# Fitting a nanobody to an oxidoreductase domain

A helical methionine, surrounded by binder side chains, sits in the middle of this site, with a strand on one side and another helix on the other. The target is a bacterial pyruvate/ketoisovalerate oxidoreductase catalytic domain-containing protein, and the binder is a 121-residue nanobody.

Target sequence: MDTGKHGKRVSRRKDKMTERIIVAGEGGQGIMLLGKVLAEAGMLGGKYVTWLPAYGAEVRGGTAHCMVTLSDSPIGSPYIEKADTAIILNSPSFGKFKNRVKQNGVFFVNSSLVEPKQLKGFRMFWHPFTSIAVETGNIKVANMVAIGCLLAFKEVVTKKSVLAVIQNHTPADRPQIGEVNRRALEEGMKLA

Starting nanobody: QVQLVESGGGLVQAGGSLRLSCAASGYTFSIYVYGWFRQAPGKEREGVAAMFASSGYALYADSVKGRFTISRDKGKNTVYLQMDSLKPEDTATYYCAATVNEGSYLFFAHWGQGTQVTVSS

This is the structural model for those sequences.
């Protein structure tokens, strides 16, 4: 829940926001979970939220994406033509979505799998999310590293809400899964 | 069609306790998250506590952590907010809210009418 400590910044009134996020990568990189975590964290904070996963995503090495909109106002459509933010976890997705970000928008790109490249008119964060996830203890938590990096740059949702969502999705008999996701999130937050 | 009705508000001295109740009716099986929000005059509504309906996992505002507890009685479709060690700054209208997880949209769609809590010094 966005309760005002991180999301309200010490009793100050927050500006109204709308953030449109495209998350893309291959199957197995937890793209749908990445988007779902952002969506649920936004909802817990009282925001209007949409989460729109791609239909027919191919699991055997294909690309996958989802679209997340977080807003202080009602949202008309879950579809995103041009995003404010793109989180890109592999090279094919970078090619597919590089033209889907608004001018002056921001990219968070997994440099472990995508060759760094300068795109004029955009803010680019290149970090080795996969390598950091491996060092944290599990290659599958690169998605949480990416979320952490996003939150350090722009607090679209609070860390507390993200952790609550992680905990809610953690099997009760396997708490270590929640712990590695939390560590990955925290490592990502060091990158911005 | 979800309806939420809060009760249990009132006047209490600083350091005291109150328990708010939220009776849920209608299509309550679809509720994904229960929340408690509050709004003091002249201030924005803020989240106080939330709880996932299925897991029971709860999250709290920093200002109330350790003092407030959200809980639920599935048999009675009632959500509670136990408020201990109350402070004057907890004075507000308290709202129960709920969201459902349907389609692509997620938000607190259902709100009660509110119950007043006043904490005197």
């Amino acid at each position: 829940m966005d309760t005002g400590k991180h999301g309200k910044r010490v009793s100050r009134r927050k500006d109204k926001m709308t953030e449109r996020i495209i998350v893309a990568g291959e199957g197995g990189q937890g793209i749908m979970l990445l988007g779902k975590v952002l969506a649920e964290a936004g909802m817990l904070g009282g925001k209007y939220v949409t989460w729109l996963p791609a239909y027919g995503a191919e699991v055997r090495g294909g690309t996958a994406h989802c679209m997340v909109t977080l807003s202080d106002s009602p949202i008309g459509s879950p579809y995103i033509e041009k995003a404010d933010t793109a989180i890109i976890l592999n090279s094919p997705s970078f090619g597919k979505f590089k033209n889907r970000v608004k001018q002056n928008g921001v990219f968070f790109v997994n440099s472990s799998l995508v060759e760094p490249k300068q795109l004029k008119g955009f803010r680019m964060f290149w970090h080795p999310f996969t390598s950091i996830a491996v060092e944290t203890g599990n290659i599958k938590v690169a998605n949480m590293v990416a979320i952490g990096c996003l939150l350090a740059f722009k607090e679209v949702v609070t860390k507390k809400s993200v952790l609550a969502v992680i905990q809610n999705h953690t099997p009760a008999d396997r708490p270590q899964i929640g712990e590695v996701n939390r560590r990955a999130l925290e490592e990502g937050m060091k990158l911005a | 069609q979800v309806q939420l009705v809060e009760s249990g508000g009132g006047l209490v001295q600083a350091g005291g306790s109150l328990r708010l109740s939220c009776a849920a009716s209608g299509y309550t099986f679809s509720i994904y998250v229960y929340g408690w929000f509050r709004q003091a005059p002249g201030k924005e509504r803020e989240g106080v506590a939330a709880m996932f309906a299925s897991s029971g996992y709860a999250l709290y505002a920093d200002s109330v952590k350790g003092r407030f507890t959200i809980s639920r009685d599935k048999g009675k479709n009632t959500v509670y907010l136990q408020m201990d060690s109350l402070k004057p700054e907890d004075t507000a209208t308290y709202y129960c809210a709920a969201t459902v997880n349907e389609g692509s949209y997620l938000f607190f769609a259902h709100w009660g009418q509110g119950t007043q809590v006043t904490v005197s010094s």

Numbering runs sequentially along each chain and follows no antibody scheme. All structures and outcomes here are computational predictions about the interface, not measurements.

## Design 1: S55→D

Is the S55→D nanobody expected to keep, gain or lose binding to the target?

Result: It is likely to lose a great deal relative to the start. In CDR2, S55 hydrogen-bonds to target N168; with aspartate, the nanobody has no reliable predicted placement. The spot may suit a small neutral hydroxyl better than a charge that is costly to take out of water.

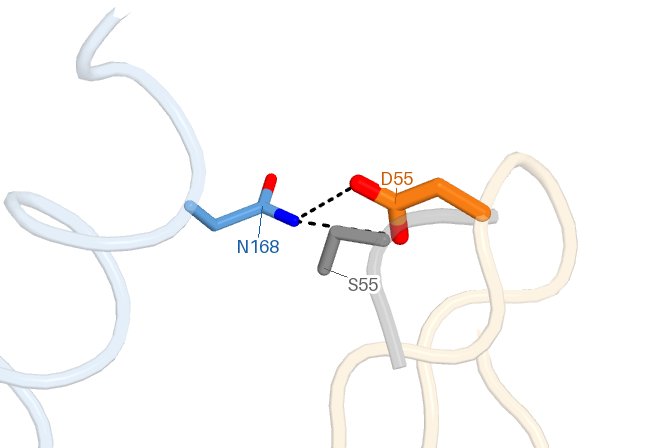
S55→D beside target N168, with the old side chain gray, the new one orange and the target blue. Dashes in these pictures mark polar contacts in a single prediction; the discussion ignores those that don't recur across predictions.

## Design 2: L106→I

Is L106→I expected to enhance or reduce affinity?

Result: It is expected to reduce it sharply. In CDR3, L106 rests against target M43 and forms a backbone hydrogen bond with the target strand at V49. The isoleucine design does not dock convincingly, perhaps because branching next to the backbone disturbs this close fit.

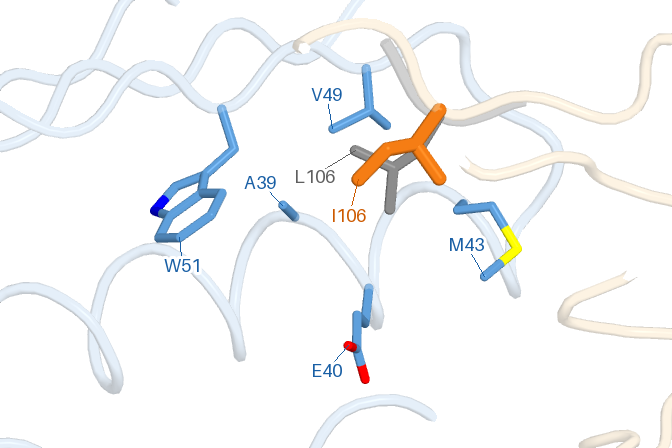
L106→I with target A39, E40, M43, V49 and W51.

## Design 3: A50→Y and S104→W

Do A50→Y and S104→W compromise recognition of the target?

Result: Yes, predicted recognition suffers badly. A50 in CDR2 only grazes target L44, while S104 in CDR3 pairs backbones with target W51 and touches P78. Enlarging both leaves no trustworthy pose. Crowding is plausible, but either ring could be responsible.

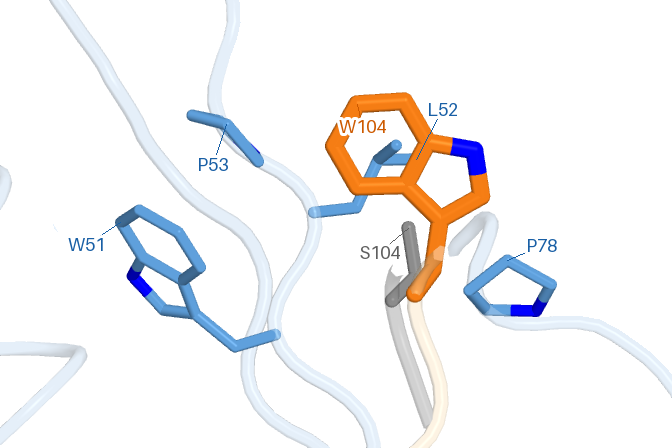
S104→W with target W51, L52, P53 and P78.

## Design 4: F52→N

Suppose someone swaps in F52→N. Would that be an upgrade for binding?

Result: No, it is a large predicted downgrade. The F52 ring in CDR2 lies against target L44, V165 and N168, bridging two helices. With the smaller, polar asparagine, no dependable complex emerges, probably because that nonpolar cover is lost.

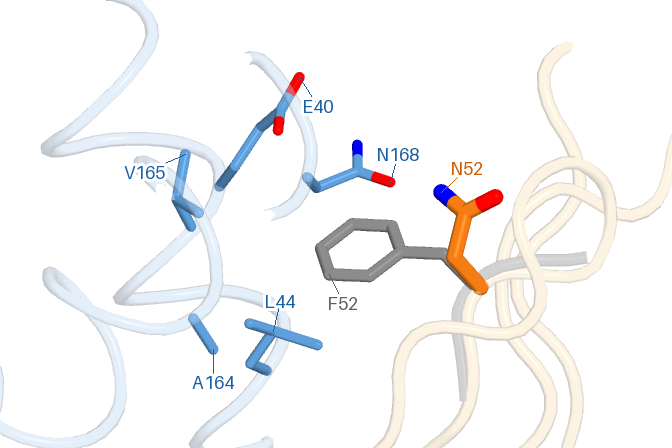
F52→N laid onto the earlier design's pose, near target E40, L44, V165 and N168.

## Design 5: F52→Y and F108→Y

Would F52→Y with F108→Y make a stronger or a weaker candidate for binding?

Result: Stronger than the start, by prediction. Binder Y52 stays against target L44 and N168, gives up V165 and gains a hydrogen bond to E40, whose carboxylate suits a tyrosine hydroxyl. In CDR3, position 108 moves from target M43 to G46. The new bond is an appealing explanation, but neither mutation is tested alone. Both carry forward in the best design so far.

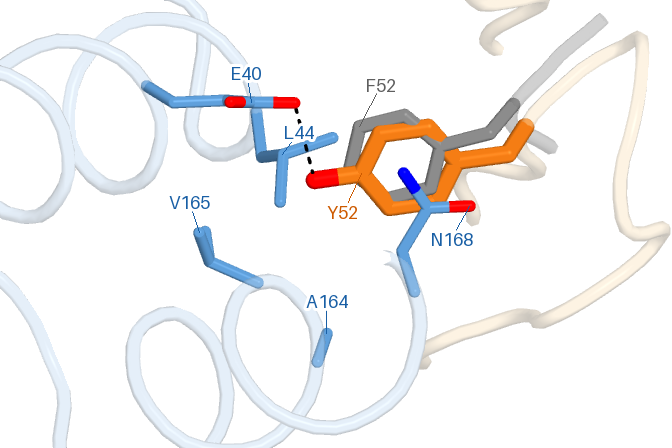
F52→Y with target E40, L44, A164, V165 and N168.

## Design 6: Y105→Q

What is the binding outcome of Y105→Q?

Result: A large predicted reduction from design 5. In CDR3, Y105 lies against target T50 and I75 and hydrogen-bonds to the G76 backbone. Glutamine keeps T50 and bonds to the I75 backbone instead, while binder L106 gains target A39. The ring's packing against I75 is gone, and a polar link apparently cannot replace it.

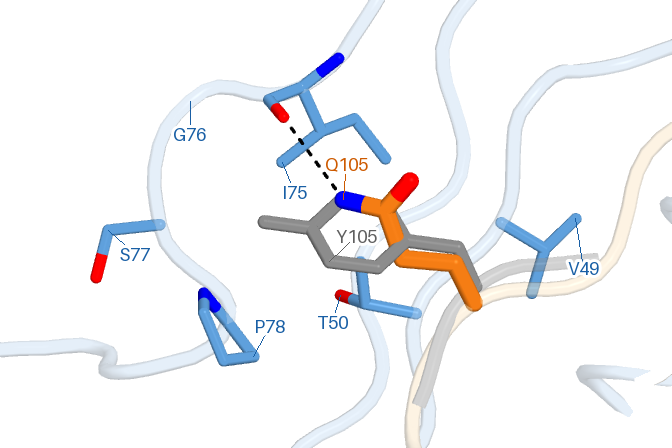
Y105→Q with target T50, I75, G76 and P78.

## Design 7: Y105→S and L106→F

Is a design with Y105→S and L106→F expected to keep, gain or lose binding?

Result: It is likely to lose binding. Binder S105 merely brushes target V49 and T50, losing tyrosine's hold on I75 and G76. Binder F106 keeps the backbone bond to target V49 and spreads its packing from M43 to A39, V49 and W51. The losses at 105 seem to outweigh whatever those added contacts offer.

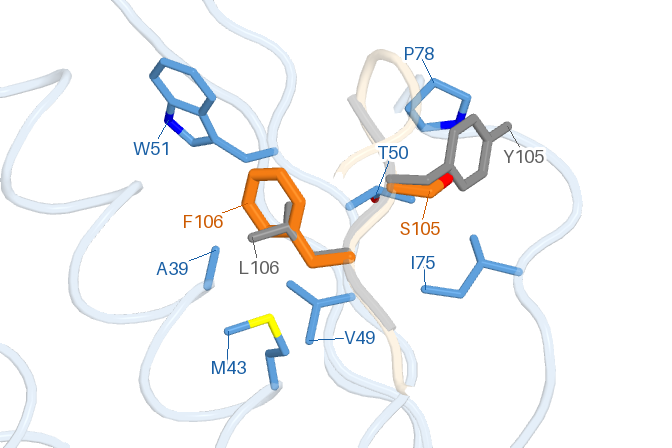
Y105→S and L106→F with target M43, V49, T50, W51 and I75.

## Design 8: L59→H and F107→Y

Are L59→H and F107→Y together expected to enhance or reduce affinity?

Result: They are expected to reduce it. In CDR2, L59 contacts target L44, K160 and A164, whereas histidine reaches K160 and S161. Nearby, binder Y57 trades target A164 for N168. Either ring at CDR3 position 107 meets target Y48. Lost nonpolar packing around 59 is the likelier cause, although the pair prevents a firm assignment.

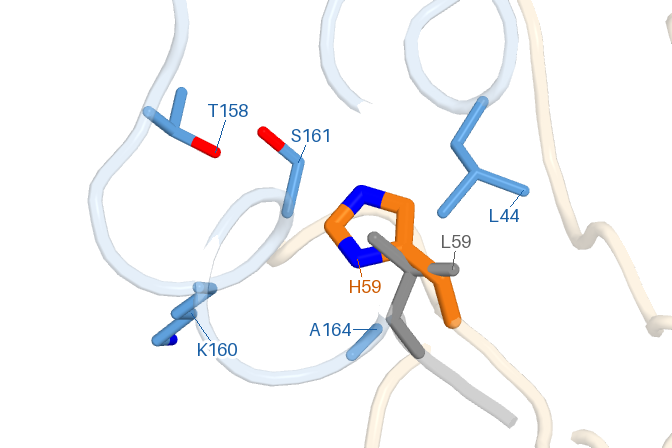
L59→H with target L44, K160, S161 and A164.

## Design 9: Y108→W

Does Y108→W compromise recognition of the target?

Result: Yes, modelled recognition declines. Binder Y108 sits against target G46; tryptophan instead contacts M43 and hydrogen-bonds to its backbone. Meanwhile, binder V33 and Y52 both lose target L44. The bulkier ring may gain its local bond at the expense of neighboring packing.

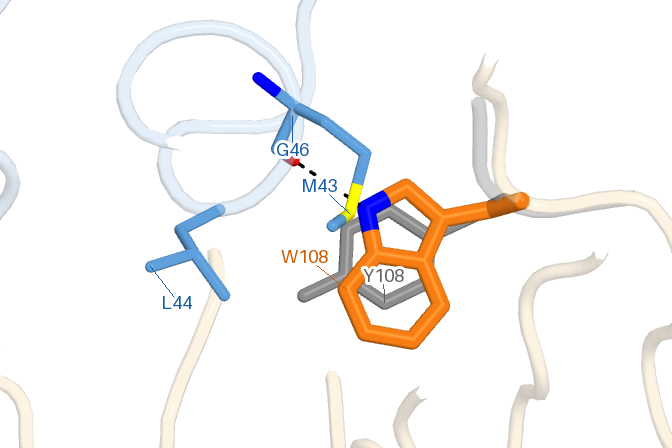
Y108→W with target M43, L44 and G46.

## Design 10: Y32→I and Y52→G

Suppose Y32→I and Y52→G go in together. Would that be an upgrade?

Result: No, a steep downgrade is predicted. Y32 in CDR1 and Y52 in CDR2 both hydrogen-bond to target E40, and their rings cover M43 and L44, respectively. Neither replacement offers a hydroxyl or a ring, which may explain why the nanobody finds no convincing position.

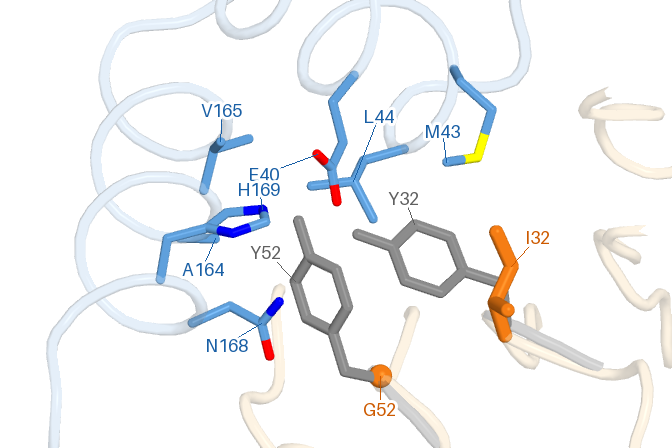
Y32→I and Y52→G laid onto the earlier design's pose, near target E40, M43, L44 and N168.

## Design 11: Y52→L and Y108→F

Would Y52→L with Y108→F make a stronger or a weaker candidate?

Result: Much weaker, the prediction suggests. The binder's Y52 bonds to target E40 and its Y108 meets G46; without them, the pose is unreliable. Because F108 restores the original residue, this design differs from the start only at 52. That points to leucine, and suggests that hydrophobicity alone is insufficient there.

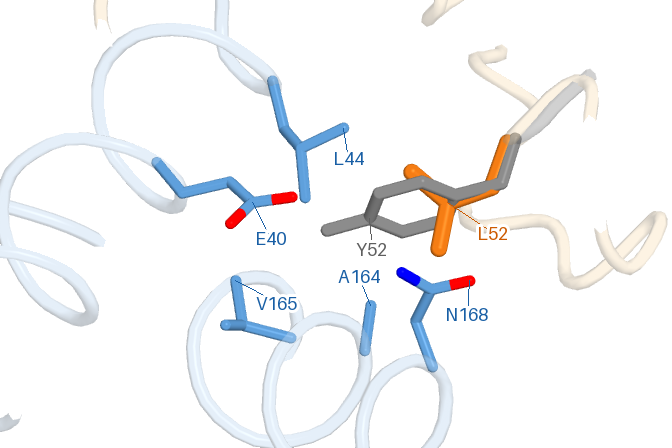
Y52→L laid onto the earlier design's pose, near target E40, L44 and N168.

## Design 12: Y52→W

What does Y52→W do to binding?

Result: It reduces predicted binding. Tryptophan preserves the hydrogen bond to target E40 and the contacts with L44 and N168, and adds A164 and V165. Binder Y57 gains target N168, but binder V33 loses L44. The contacts do not clearly explain the decline, though the larger ring may displace its neighbors.

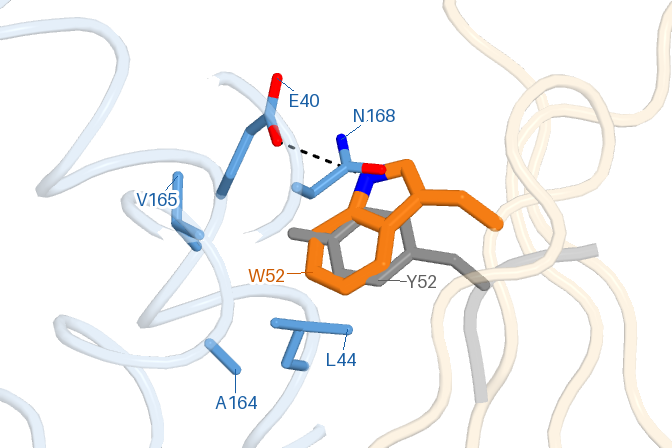
Y52→W with target E40, L44, A164, V165 and N168.

## Design 13: Y32→K and S55→Y

Should the nanobody keep, gain or lose binding with Y32→K and S55→Y?

Result: It is likely to lose heavily. Binder Y32 bonds to target E40 and covers M43, while binder S55 bonds to N168. Lysine could in principle pair with E40, yet no credible complex is predicted. Removing the ring at 32, adding bulk at 55, or both could be responsible.

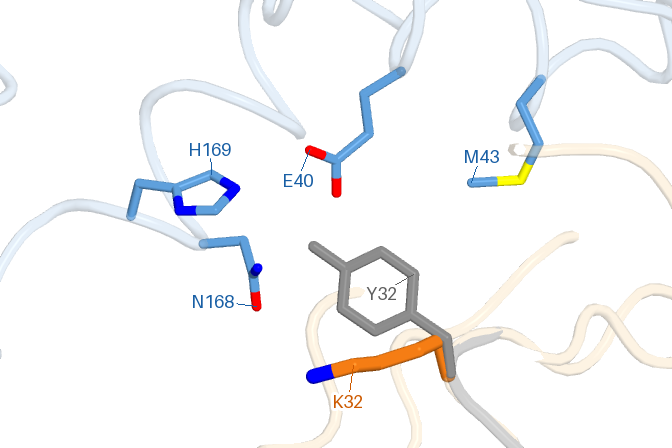
Y32→K laid onto the earlier design's pose, near target E40, M43, N168 and H169.

## Design 14: L106→F

Is L106→F alone expected to enhance or reduce affinity?

Result: It is expected to enhance it over design 5, and it joins the best design so far. Phenylalanine retains the contact with target M43 and the backbone bond to V49 while reaching W51. This aromatic packing plausibly outweighs binder V33 losing target M43. Design 7 differs from this one only by Y105→S, which ties its decline to the serine.

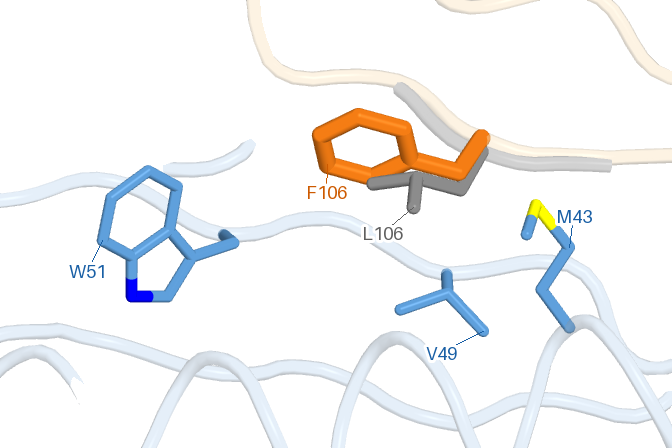
L106→F with target M43, V49 and W51.

## Design 15: Y57→R and Y108→R

Do Y57→R and Y108→R compromise recognition?

Result: Yes, predicted recognition falls far below that of design 14. In CDR2, Y57 lies against target A164 and Q167, whereas arginine meets N168. Binder R108 loses target G46 and finds no stable partner.

The nanobody also shifts. Its S104 loses target W51 and P78, its Y105 trades T50 for P53, and its F106 gains T50 and P78. Flexible, charged chains seem poor substitutes for this pair of rings, though their separate effects are unknown.

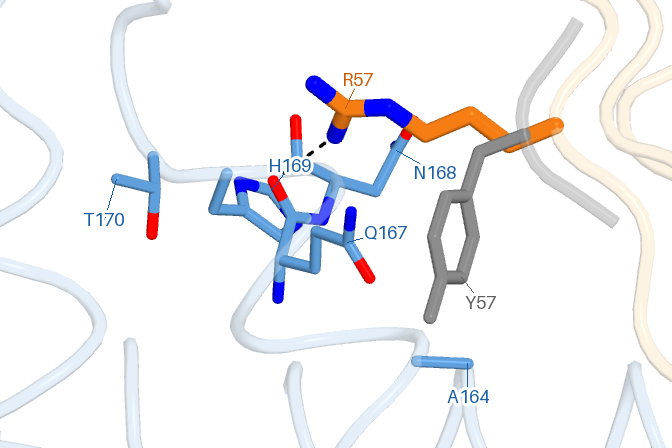
Y57→R with target A164, Q167 and N168.

## Design 16: Y57→Q and S104→L

Suppose someone introduces Y57→Q and S104→L. Would binding get an upgrade?

Result: No, it takes a major computed downgrade. Binder Q57 keeps target Q167 and exchanges packing against A164 for hydrogen bonds to the A164 and N168 backbones. Binder L104 retains the backbone bond to target W51 and the P78 contact, and adds target L52. These contacts leave the large drop unexplained; losing the ring at 57 or enlarging 104 may contribute.

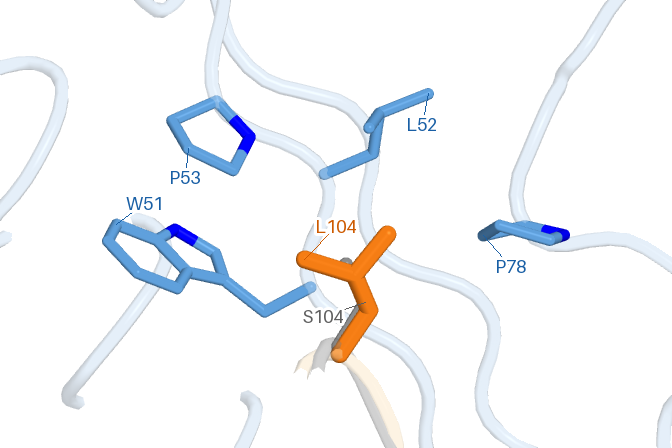
S104→L with target W51, L52, P53 and P78.

## Design 17: L59→H and T99→R

What is the binding outcome of L59→H with T99→R?

Result: A severe predicted reduction. Binder L59 contacts target L44, K160 and A164, and T99 in CDR3 touches target M43. The mutated nanobody cannot be placed with confidence. H59 still allows a pose in design 8, so a long, charged arginine beside M43 is suspect, but it is not tested alone.

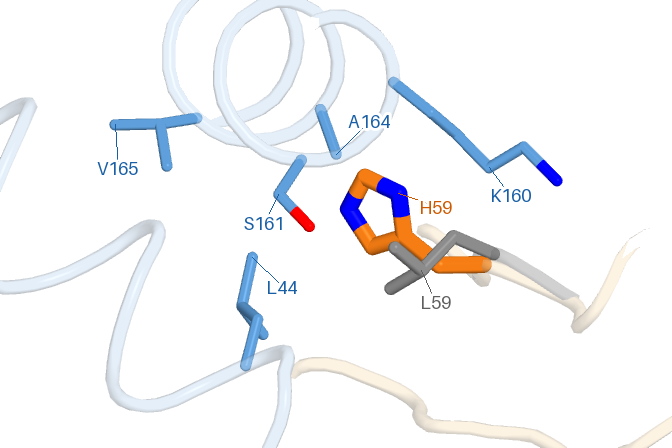
L59→H laid onto the earlier design's pose, near target L44, K160, S161 and A164.

## The overall best design

Design 14 is the overall best. It carries F52→Y, L106→F and F108→Y, ranks above the start and has a confidently predicted interface.

Final sequence: QVQLVESGGGLVQAGGSLRLSCAASGYTFSIYVYGWFRQAPGKEREGVAAMYASSGYALYADSVKGRFTISRDKGKNTVYLQMDSLKPEDTATYYCAATVNEGSYFFYAHWGQGTQVTVSS

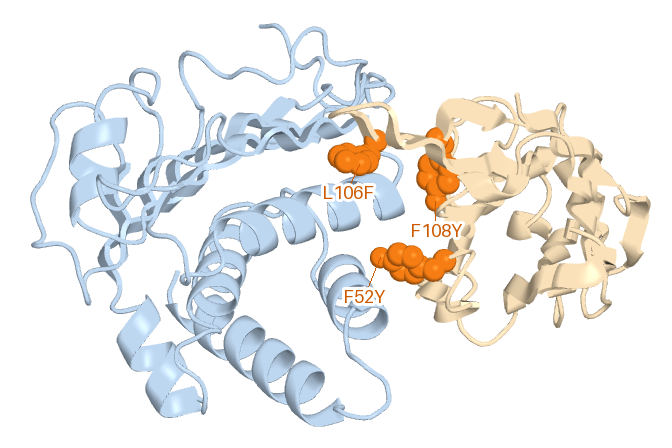
The whole final complex, with the target pale blue, the binder pale orange and side chains that differ from the start as orange spheres.

## What this target wants from a binder

Around target E40, M43 and L44, the predictions favor rings that combine nonpolar packing with a hydrogen bond, as binder Y32 and Y52 do. At 52, phenylalanine is workable, but tryptophan fares worse and every design with a nonaromatic residue fares far worse. Compact binder V33 and T99 complete this patch, with Y108 against target G46.

Along the target strand, the favored CDR3 makes backbone bonds from 104 and 106 to target W51 and V49. Tyrosine is preferred at 105, and phenylalanine at 106 outperforms leucine, which in turn far outperforms isoleucine. Binder F107 covers target Y48.

Against the other helix, the favored binder keeps small, neutral S55, aromatic Y57 and nonpolar L59. Its framework holds target K160 through the Y60 backbone and a D62 salt bridge.

The predictions argue against replacing interface rings with small or polar residues, placing tryptophan at 52 or 108, and putting aspartate at 55. They also discourage positive charges at 32, 57, 99 and 108 and bulk at 50 and 104, though that evidence comes only from paired mutations. Overall, they favor aromatic side chains sized to their positions over simply adding contacts.